User: How can a small helical binder cover a surface that mixes greasy side chains with polar and charged groups, which need new partners once water is displaced? The target is a C-type cytochrome from Chromatiales.

Target sequence: MKNLILGCLLFCVSVQAETFHKDAQYCLVCHGSNAQGNEAISAPNLAILPDWYLSSQLQAFKSGWRGHQTTDAYSKEMMAVAQSMSPEDVKRAIGFITAFQVSKAVETLDGDISHGKDLFQTCAACHGASAEGNKTLGAPPLAGQYSWYLLRQLEAYRSGQRGAAAQDSNGAMMKQIATAIKTDQDLNDLVAYINTLALPSTKVKH

Starting 72-residue minibinder: MLTPEERRELIAGLKRAAAFYERAGDEDAHQVRLIMVLLLEEYPDEDPLIPFVIRVGKEAVRTYRAAARRAQ

Backbone model:
């Protein structure tokens, strides 16, 4: 009986370490303990993202479509991470991340919400009226993402640092759309409006 | 990269930070520090993830030290 109890303890520790590694918990170092993002290191909320978008972006990073032609150190870092991942590591990471409860980034962004809503009408055609995303159009959810991340991505598209690869047809479309947003104030107001959009059953940690 | 001594010092700092945030009730900060400790203890310097864990870990220790000073 004592040997059986000791064997269970050793087995539990061994299984925990294996599961921890195989469950891609290393993603949480940057993206927070619930994959909710981490502003301090500029890592976005992954918990709002569906598997098809996570898959497409990890592939874009691995291929250098995203992160190669940029001065953005964070995108270069994600490119290096993705390029170190085997196909099985990618599959495990997606399964691990999508198991977290969806939570909204906790923040506020000041801006002209009415102006932002008007600007959002064009975006809603692909991203949905509540920024919930659209798999068929390849348009990810935006509601619940950090405002600073959305601003950084729209600027990356507008400047051509993202969406430049010919093979990245959805990114190329976002690049074209982002160049139509004429001023930094327009970007701010658009993102401030998106920040007001609610998620169903939002659960905020603490 | 880090010398073996510097790596041990980083791990020790992260363990202290994890304990601080556990006592403060910040479960996210606590868990992330524990994950960094596990990765630094389990994986060699040649693992492509380790440079990122080191960078984030150094910032995490700086943040902890500032927070601990304010709590005094």
């Amino acid at each position: 009986m004592k040997n059986l109890i000791l064997g269970c303890l050793l087995f539990c520790v061994s299984v925990q370490a294996e599961t921890f590694h195989k469950d891609a918990q290393y993603c949480l170092v940057c993206h927070g303990s619930n994959a909710q993002g981490n502003e301090a290191i500029s890592a976005p909320n992954l918990a709002i993202l569906p598997d098809w978008y996570l898959s497409s972006q990890l592939q874009a990073f691995k291929s250098g479509w995203r992160g190669h032609q940029t001065t953005d150190a964070y995108s270069k870092e994600m490119m290096a991470v993705a390029q170190s991942m085997s196909p099985e590591d990618v599959k495990r990471a997606i399964g691990f991340i999508t198991a977290f409860q969806v939570s909204k980034a906790v923040e506020t962004l000041d801006g002209d919400i009415s102006h932002g809503k008007d600007l959002f009408q064009t975006c809603a055609a692909c991203h949905g009226a509540s920024a919930e995303g659209n798999k068929t159009l390849g348009a990810p959810p935006l509601a619940g993402q950090y405002s600073w991340y959305l601003l950084r991505q729209l600027e990356a598209y507008r400047s051509g640092q993202r969406g430049a690869a010919a093979q990245d047809s959805n990114g190329a479309m976002m690049k074209q759309i982002a160049t139509a947003i004429k001023t930094d104030q327009d970007l701010n107001d658009l993102v401030a409006y998106i920040n007001t959009l609610a998620l169903p059953s939002t659960k905020v940690k603490h | 990269m880090l010398t073996p001594e510097e790596r041990r010092e980083l791990i020790a700092g992260l363990k202290r930070a994890a304990a601080f945030y556990e006592r403060a009730g910040d479960e996210d900060a606590h868990q992330v520090r524990l994950i960094m400790v596990l990765l630094l203890e389990e994986y060699p310097d040649e693992d492509p993830l380790i440079p990122f864990v080191i960078r984030v870990g150094k910032e995490a220790v700086r943040t902890y030290r500032a927070a601990a000073r304010r709590a005094q």

Advisor: It has to match both shape and chemistry across the target's helices and loops. All structures and binding effects described here are computed predictions, with no laboratory measurement behind them. Each round mutates the binder's parent sequence, meaning the best design so far, and is compared with it.

User: What happens with L38→S and V53→I?

Advisor: The design ranks higher and becomes the parent sequence. On binder helix 2, S38 gives up leucine's contact with target F20. On helix 3, the larger I53 rests against target V29, which valine only grazes. Binder I35 also gains target Q25. Neither mutation can be credited alone.

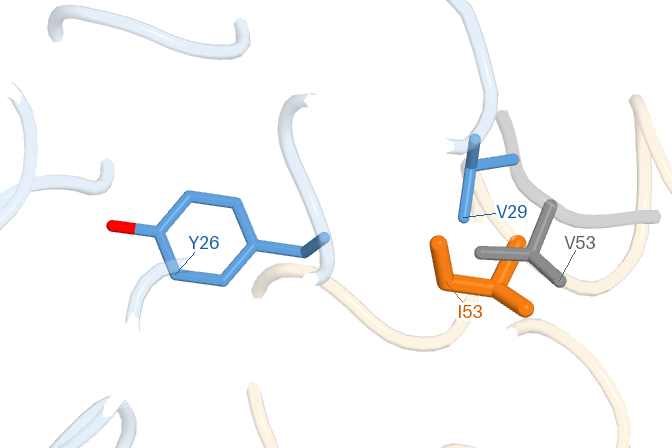
V53→I beside target Y26 and V29, with the old side chain gray, the new one orange and target residues blue. Here and below, any dashes link polar atoms that lie close in one sampled model; the text counts only contacts that most of the models share.

User: And L39→P with Y43→R?

Advisor: This ranks far lower. In the parent sequence, L39 lies against target Y26, and loop residue Y43 against target F20 and H21. The variant has no reliable placement. Proline may disrupt helix 2, though losing the aromatic ring could also matter.

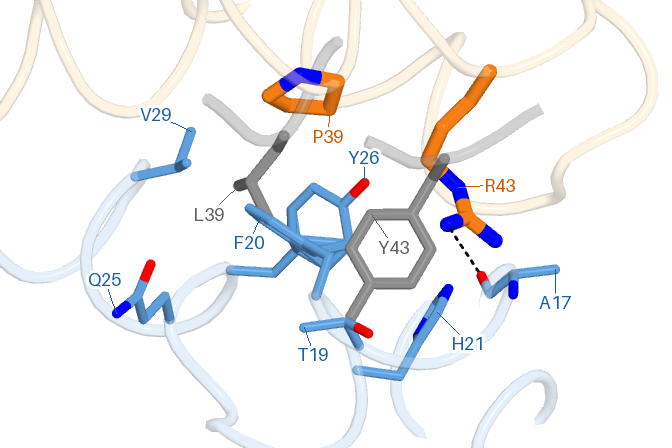
L39→P and Y43→R near target F20, H21 and Y26.

User: What about I35→L and D47→L?

Advisor: A weaker binder is expected. On helix 2, L35 keeps target Q25 and L28 and adds V29, but loop residue L47 trades aspartate's hydrogen bond to target H21 for a glancing touch on F20. Extra packing by binder L39 and L49 apparently fails to compensate.

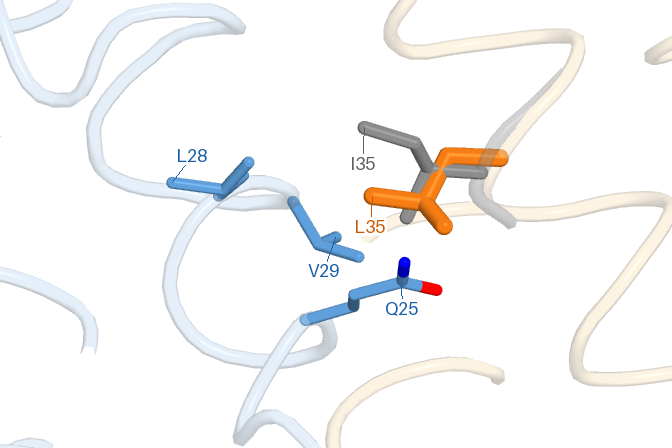
I35→L with target Q25, L28 and V29.

User: How do Y43→K and F52→H fare?

Advisor: They rank lower. K43 loses target F20 and H21. On helix 3, H52 hydrogen-bonds to target E77 but gives up phenylalanine's packing against A80 and V81, while binder I53 loses target V29. The new polar bond seems a poor exchange for nonpolar coverage.

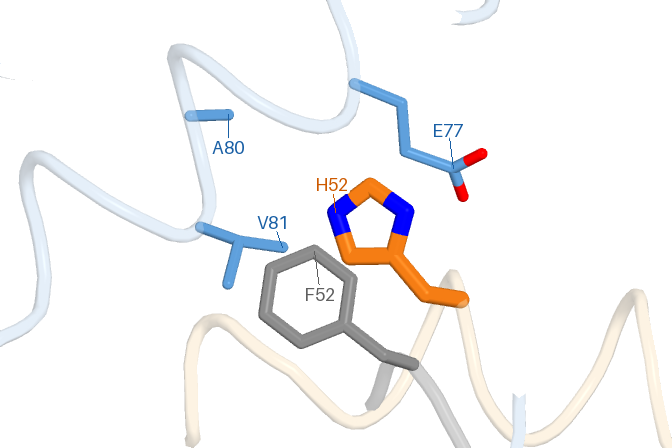
F52→H with target E77, A80 and V81.

User: What do Q31→H and D47→A do?

Advisor: The variant ranks lower. On helix 2, H31 sits more fully against target S33 than glutamine does, but A47 cannot keep the hydrogen bond to target H21, and binder P48 leaves target S84. The missing bond is again a plausible cost.

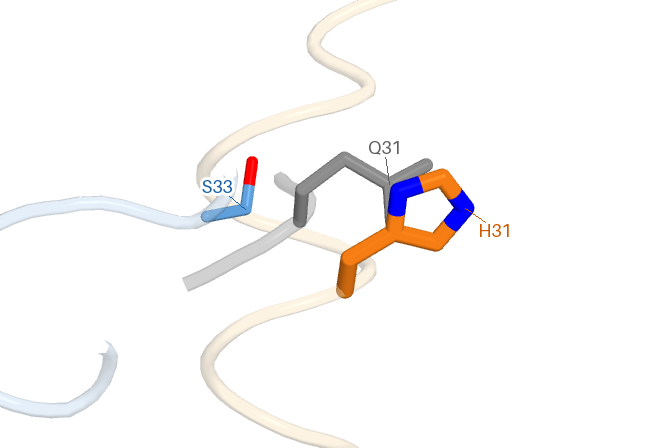
Q31→H beside target S33.

User: And E42→R with D47→M?

Advisor: Expected binding is much weaker, and no dependable arrangement emerges. The parent sequence has E42 brushing target K22 and D47 bonded to target H21. Removing both acids and placing arginine near lysine may make the charges incompatible.

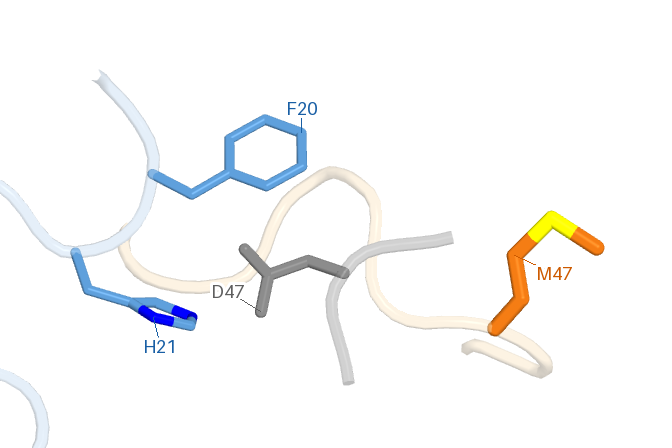
D47→M, overlaid on the parent's pose, near target F20 and H21.

User: What about Y43→S and L49→F?

Advisor: The ranking is essentially unchanged, so the parent sequence stays. S43 keeps target F20 but loses H21. On helix 3, F49 retains leucine's contact with target Y26 and adds H21, V81, S84 and M85. A larger side chain here may offset a smaller one in the loop.

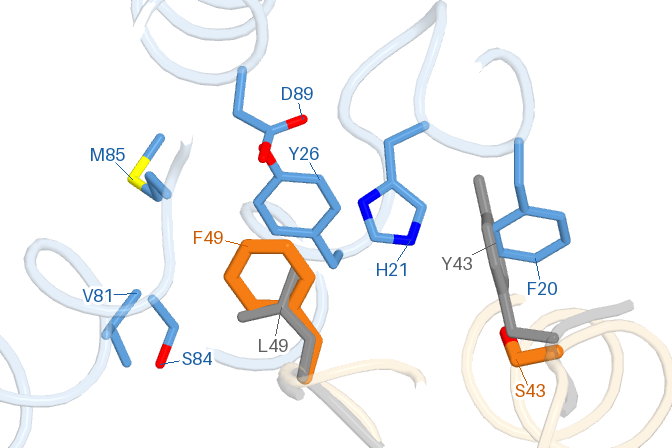
Y43→S and L49→F among target F20, H21, Y26, V81, S84 and M85.

User: How does Q31→H do alongside I35→T?

Advisor: It ranks far lower, without a trustworthy docking position. Q31 only skims target S33, whereas I35 covers target Q25 and L28. Since an earlier variant with H31 still docks, suspicion falls on the smaller, more polar threonine.

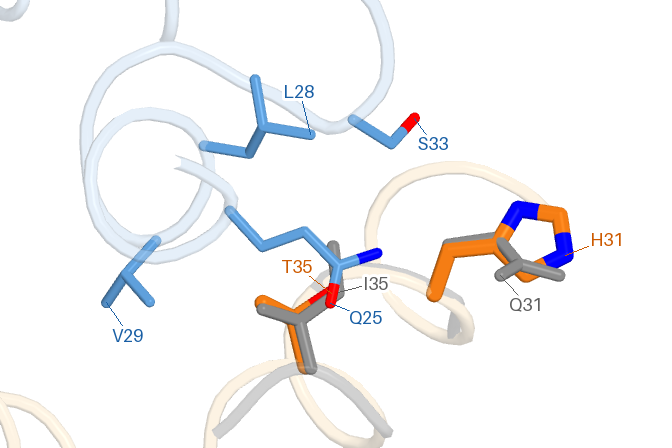
Q31→H and I35→T, overlaid on the parent's pose, with target Q25, L28, V29 and S33.

User: What follows from D28→N and I53→V?

Advisor: A much weaker binder is predicted, with its placement uncertain. D28, on helix 2, hydrogen-bonds to target Q36 and S33, including the serine's backbone. Asparagine has a similar shape but no charge, which may weaken that network. Valine also offers less bulk toward target V29.

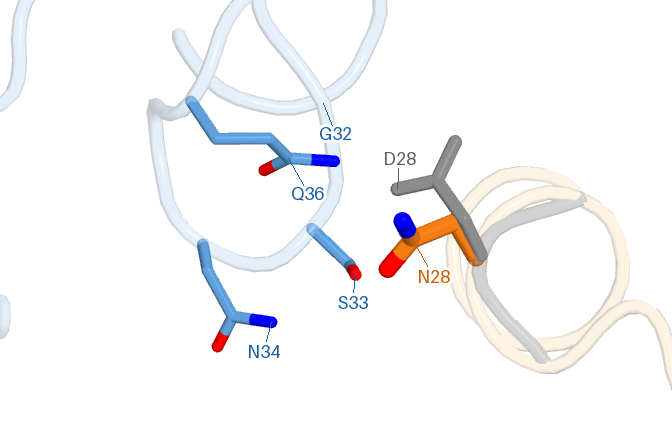
D28→N, overlaid on the parent's pose, near target S33 and Q36.

User: And D28→L with R55→K?

Advisor: This pair ranks far lower and cannot be placed reliably. Leucine's side chain cannot hydrogen-bond to target S33 or Q36. On helix 3, lysine stays positive but may not reproduce R55's salt bridge to target E77.

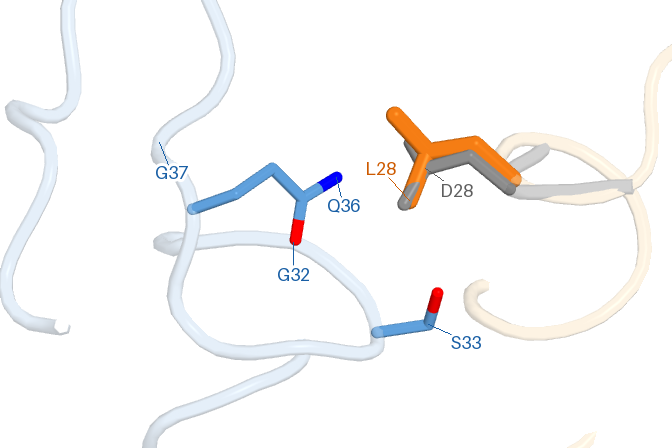
D28→L, overlaid on the parent's pose, beside target G32, S33 and Q36.

User: What about I35→V and Y43→R?

Advisor: Predicted binding is much weaker. Valine shortens the side chain facing target Q25 and L28, while arginine replaces the ring against target F20 and H21. With no credible complex, contacts cannot show which matters more.

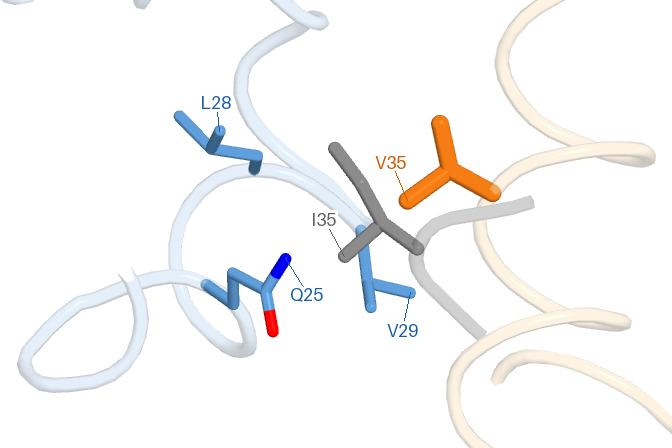
I35→V with target Q25, L28 and V29.

User: How do D28→M and Y43→F compare?

Advisor: They rank far below the parent sequence, leaving the docking unresolved. Phenylalanine preserves the ring that meets target F20 and H21, so losing aspartate's bonds to target S33 and Q36 seems the likelier cause, although tyrosine's hydroxyl may contribute.

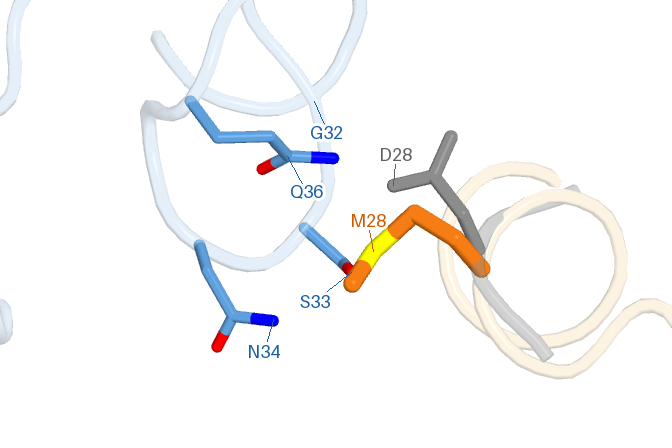
D28→M, overlaid on the parent's pose, near target S33, N34 and Q36.

User: And D28→T with L39→V?

Advisor: The design ranks far lower and has no convincing fit. Threonine lacks aspartate's charge and reach toward target S33 and Q36, and valine may fall short of target Y26. Both also branch near the backbone, which generally suits helices poorly.

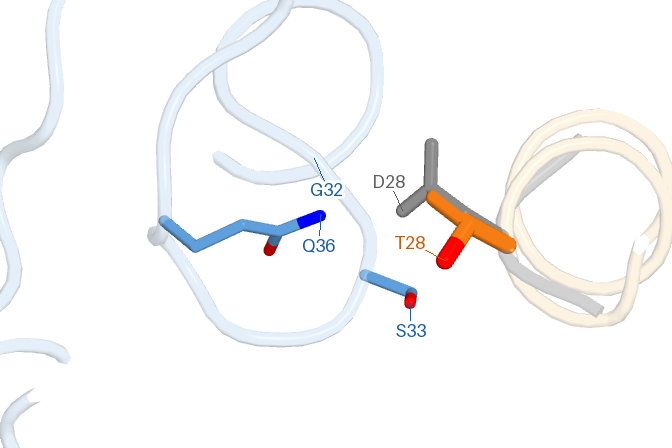
D28→T, overlaid on the parent's pose, with target G32, S33 and Q36.

User: What if D28→T comes with R55→Y?

Advisor: A much weaker binder is expected, again without a settled position. The mutations remove the acid facing target S33 and Q36 and the positive partner of target E77. Either loss could be responsible.

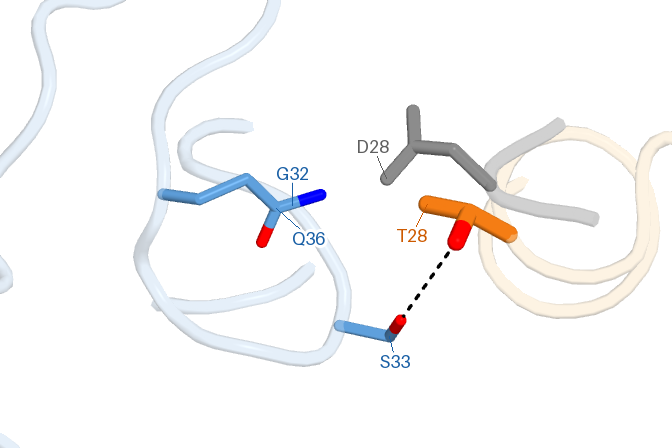
D28→T beside target G32, S33 and Q36.

User: What do Y43→A and P48→D do?

Advisor: They rank lower, and the binder shifts on the target. A43 loses target F20 and H21, and D48 loses proline's contact with target S84. Removing a large ring and a rigid proline may loosen the binder's loop.

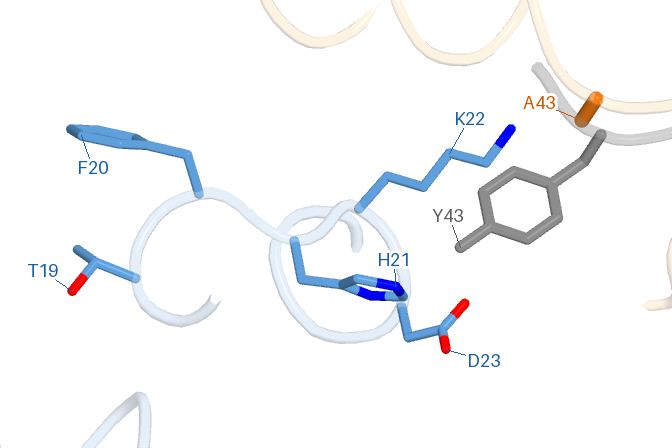
Y43→A near target F20, H21 and K22.

User: What happens with I53→V and V56→R?

Advisor: This ranks far higher and becomes the parent sequence. V53 retreats to a light touch on target V29. On helix 3, R56 keeps valine's contact with target V29, adds C30 and I41, and forms a salt bridge with E77. Binder L49 also gains target S84. Arginine may suit this spot, its long stem covering nonpolar surface while its tip meets the acid, but no round isolates it.

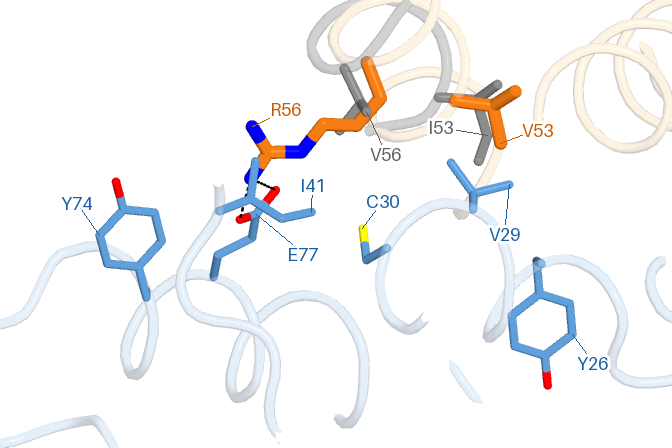
I53→V and V56→R among target V29, C30, I41 and E77.

User: Which design ranks highest overall, and what does this target want?

Advisor: The design from that last round ranks highest. With position 53 back to valine, it differs from the start by L38→S and V56→R, and ranks far above it with a confidently predicted interface.

Final sequence: MLTPEERRELIAGLKRAAAFYERAGDEDAHQVRLIMVSLLEEYPDEDPLIPFVIRRGKEAVRTYRAAARRAQ

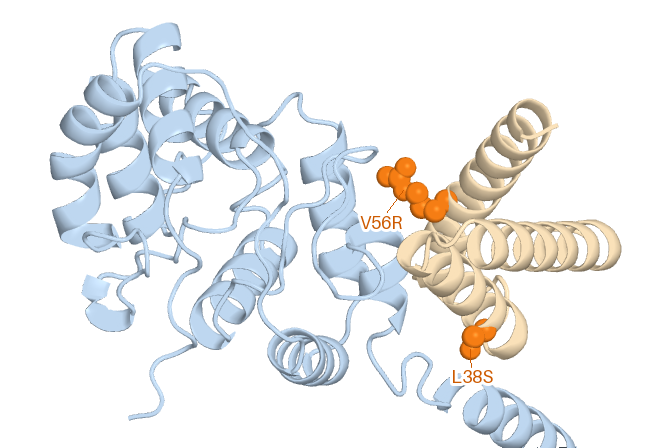
The final complex, with the target pale blue, the binder pale orange and side chains that differ from the start as orange spheres.

The predictions favor a nonpolar center: binder V32, I35 and M36 around target L28 and V29, binder L39 and L49 against target Y26, and the binder's aromatic F52 over target A80 and V81. Binder Y43 supplies a ring against target F20 and H21.

Around that center, they favor binder acids at D28 for target S33 and Q36, D47 for target H21, and E42 for target K22, with arginines R55 and R56 toward target E77. They disfavor designs that replace D28 or D47, shrink I35, put proline in helix 2 or remove aromatic packing without compensation. Because the mutations come in pairs, each single-position preference remains an inference.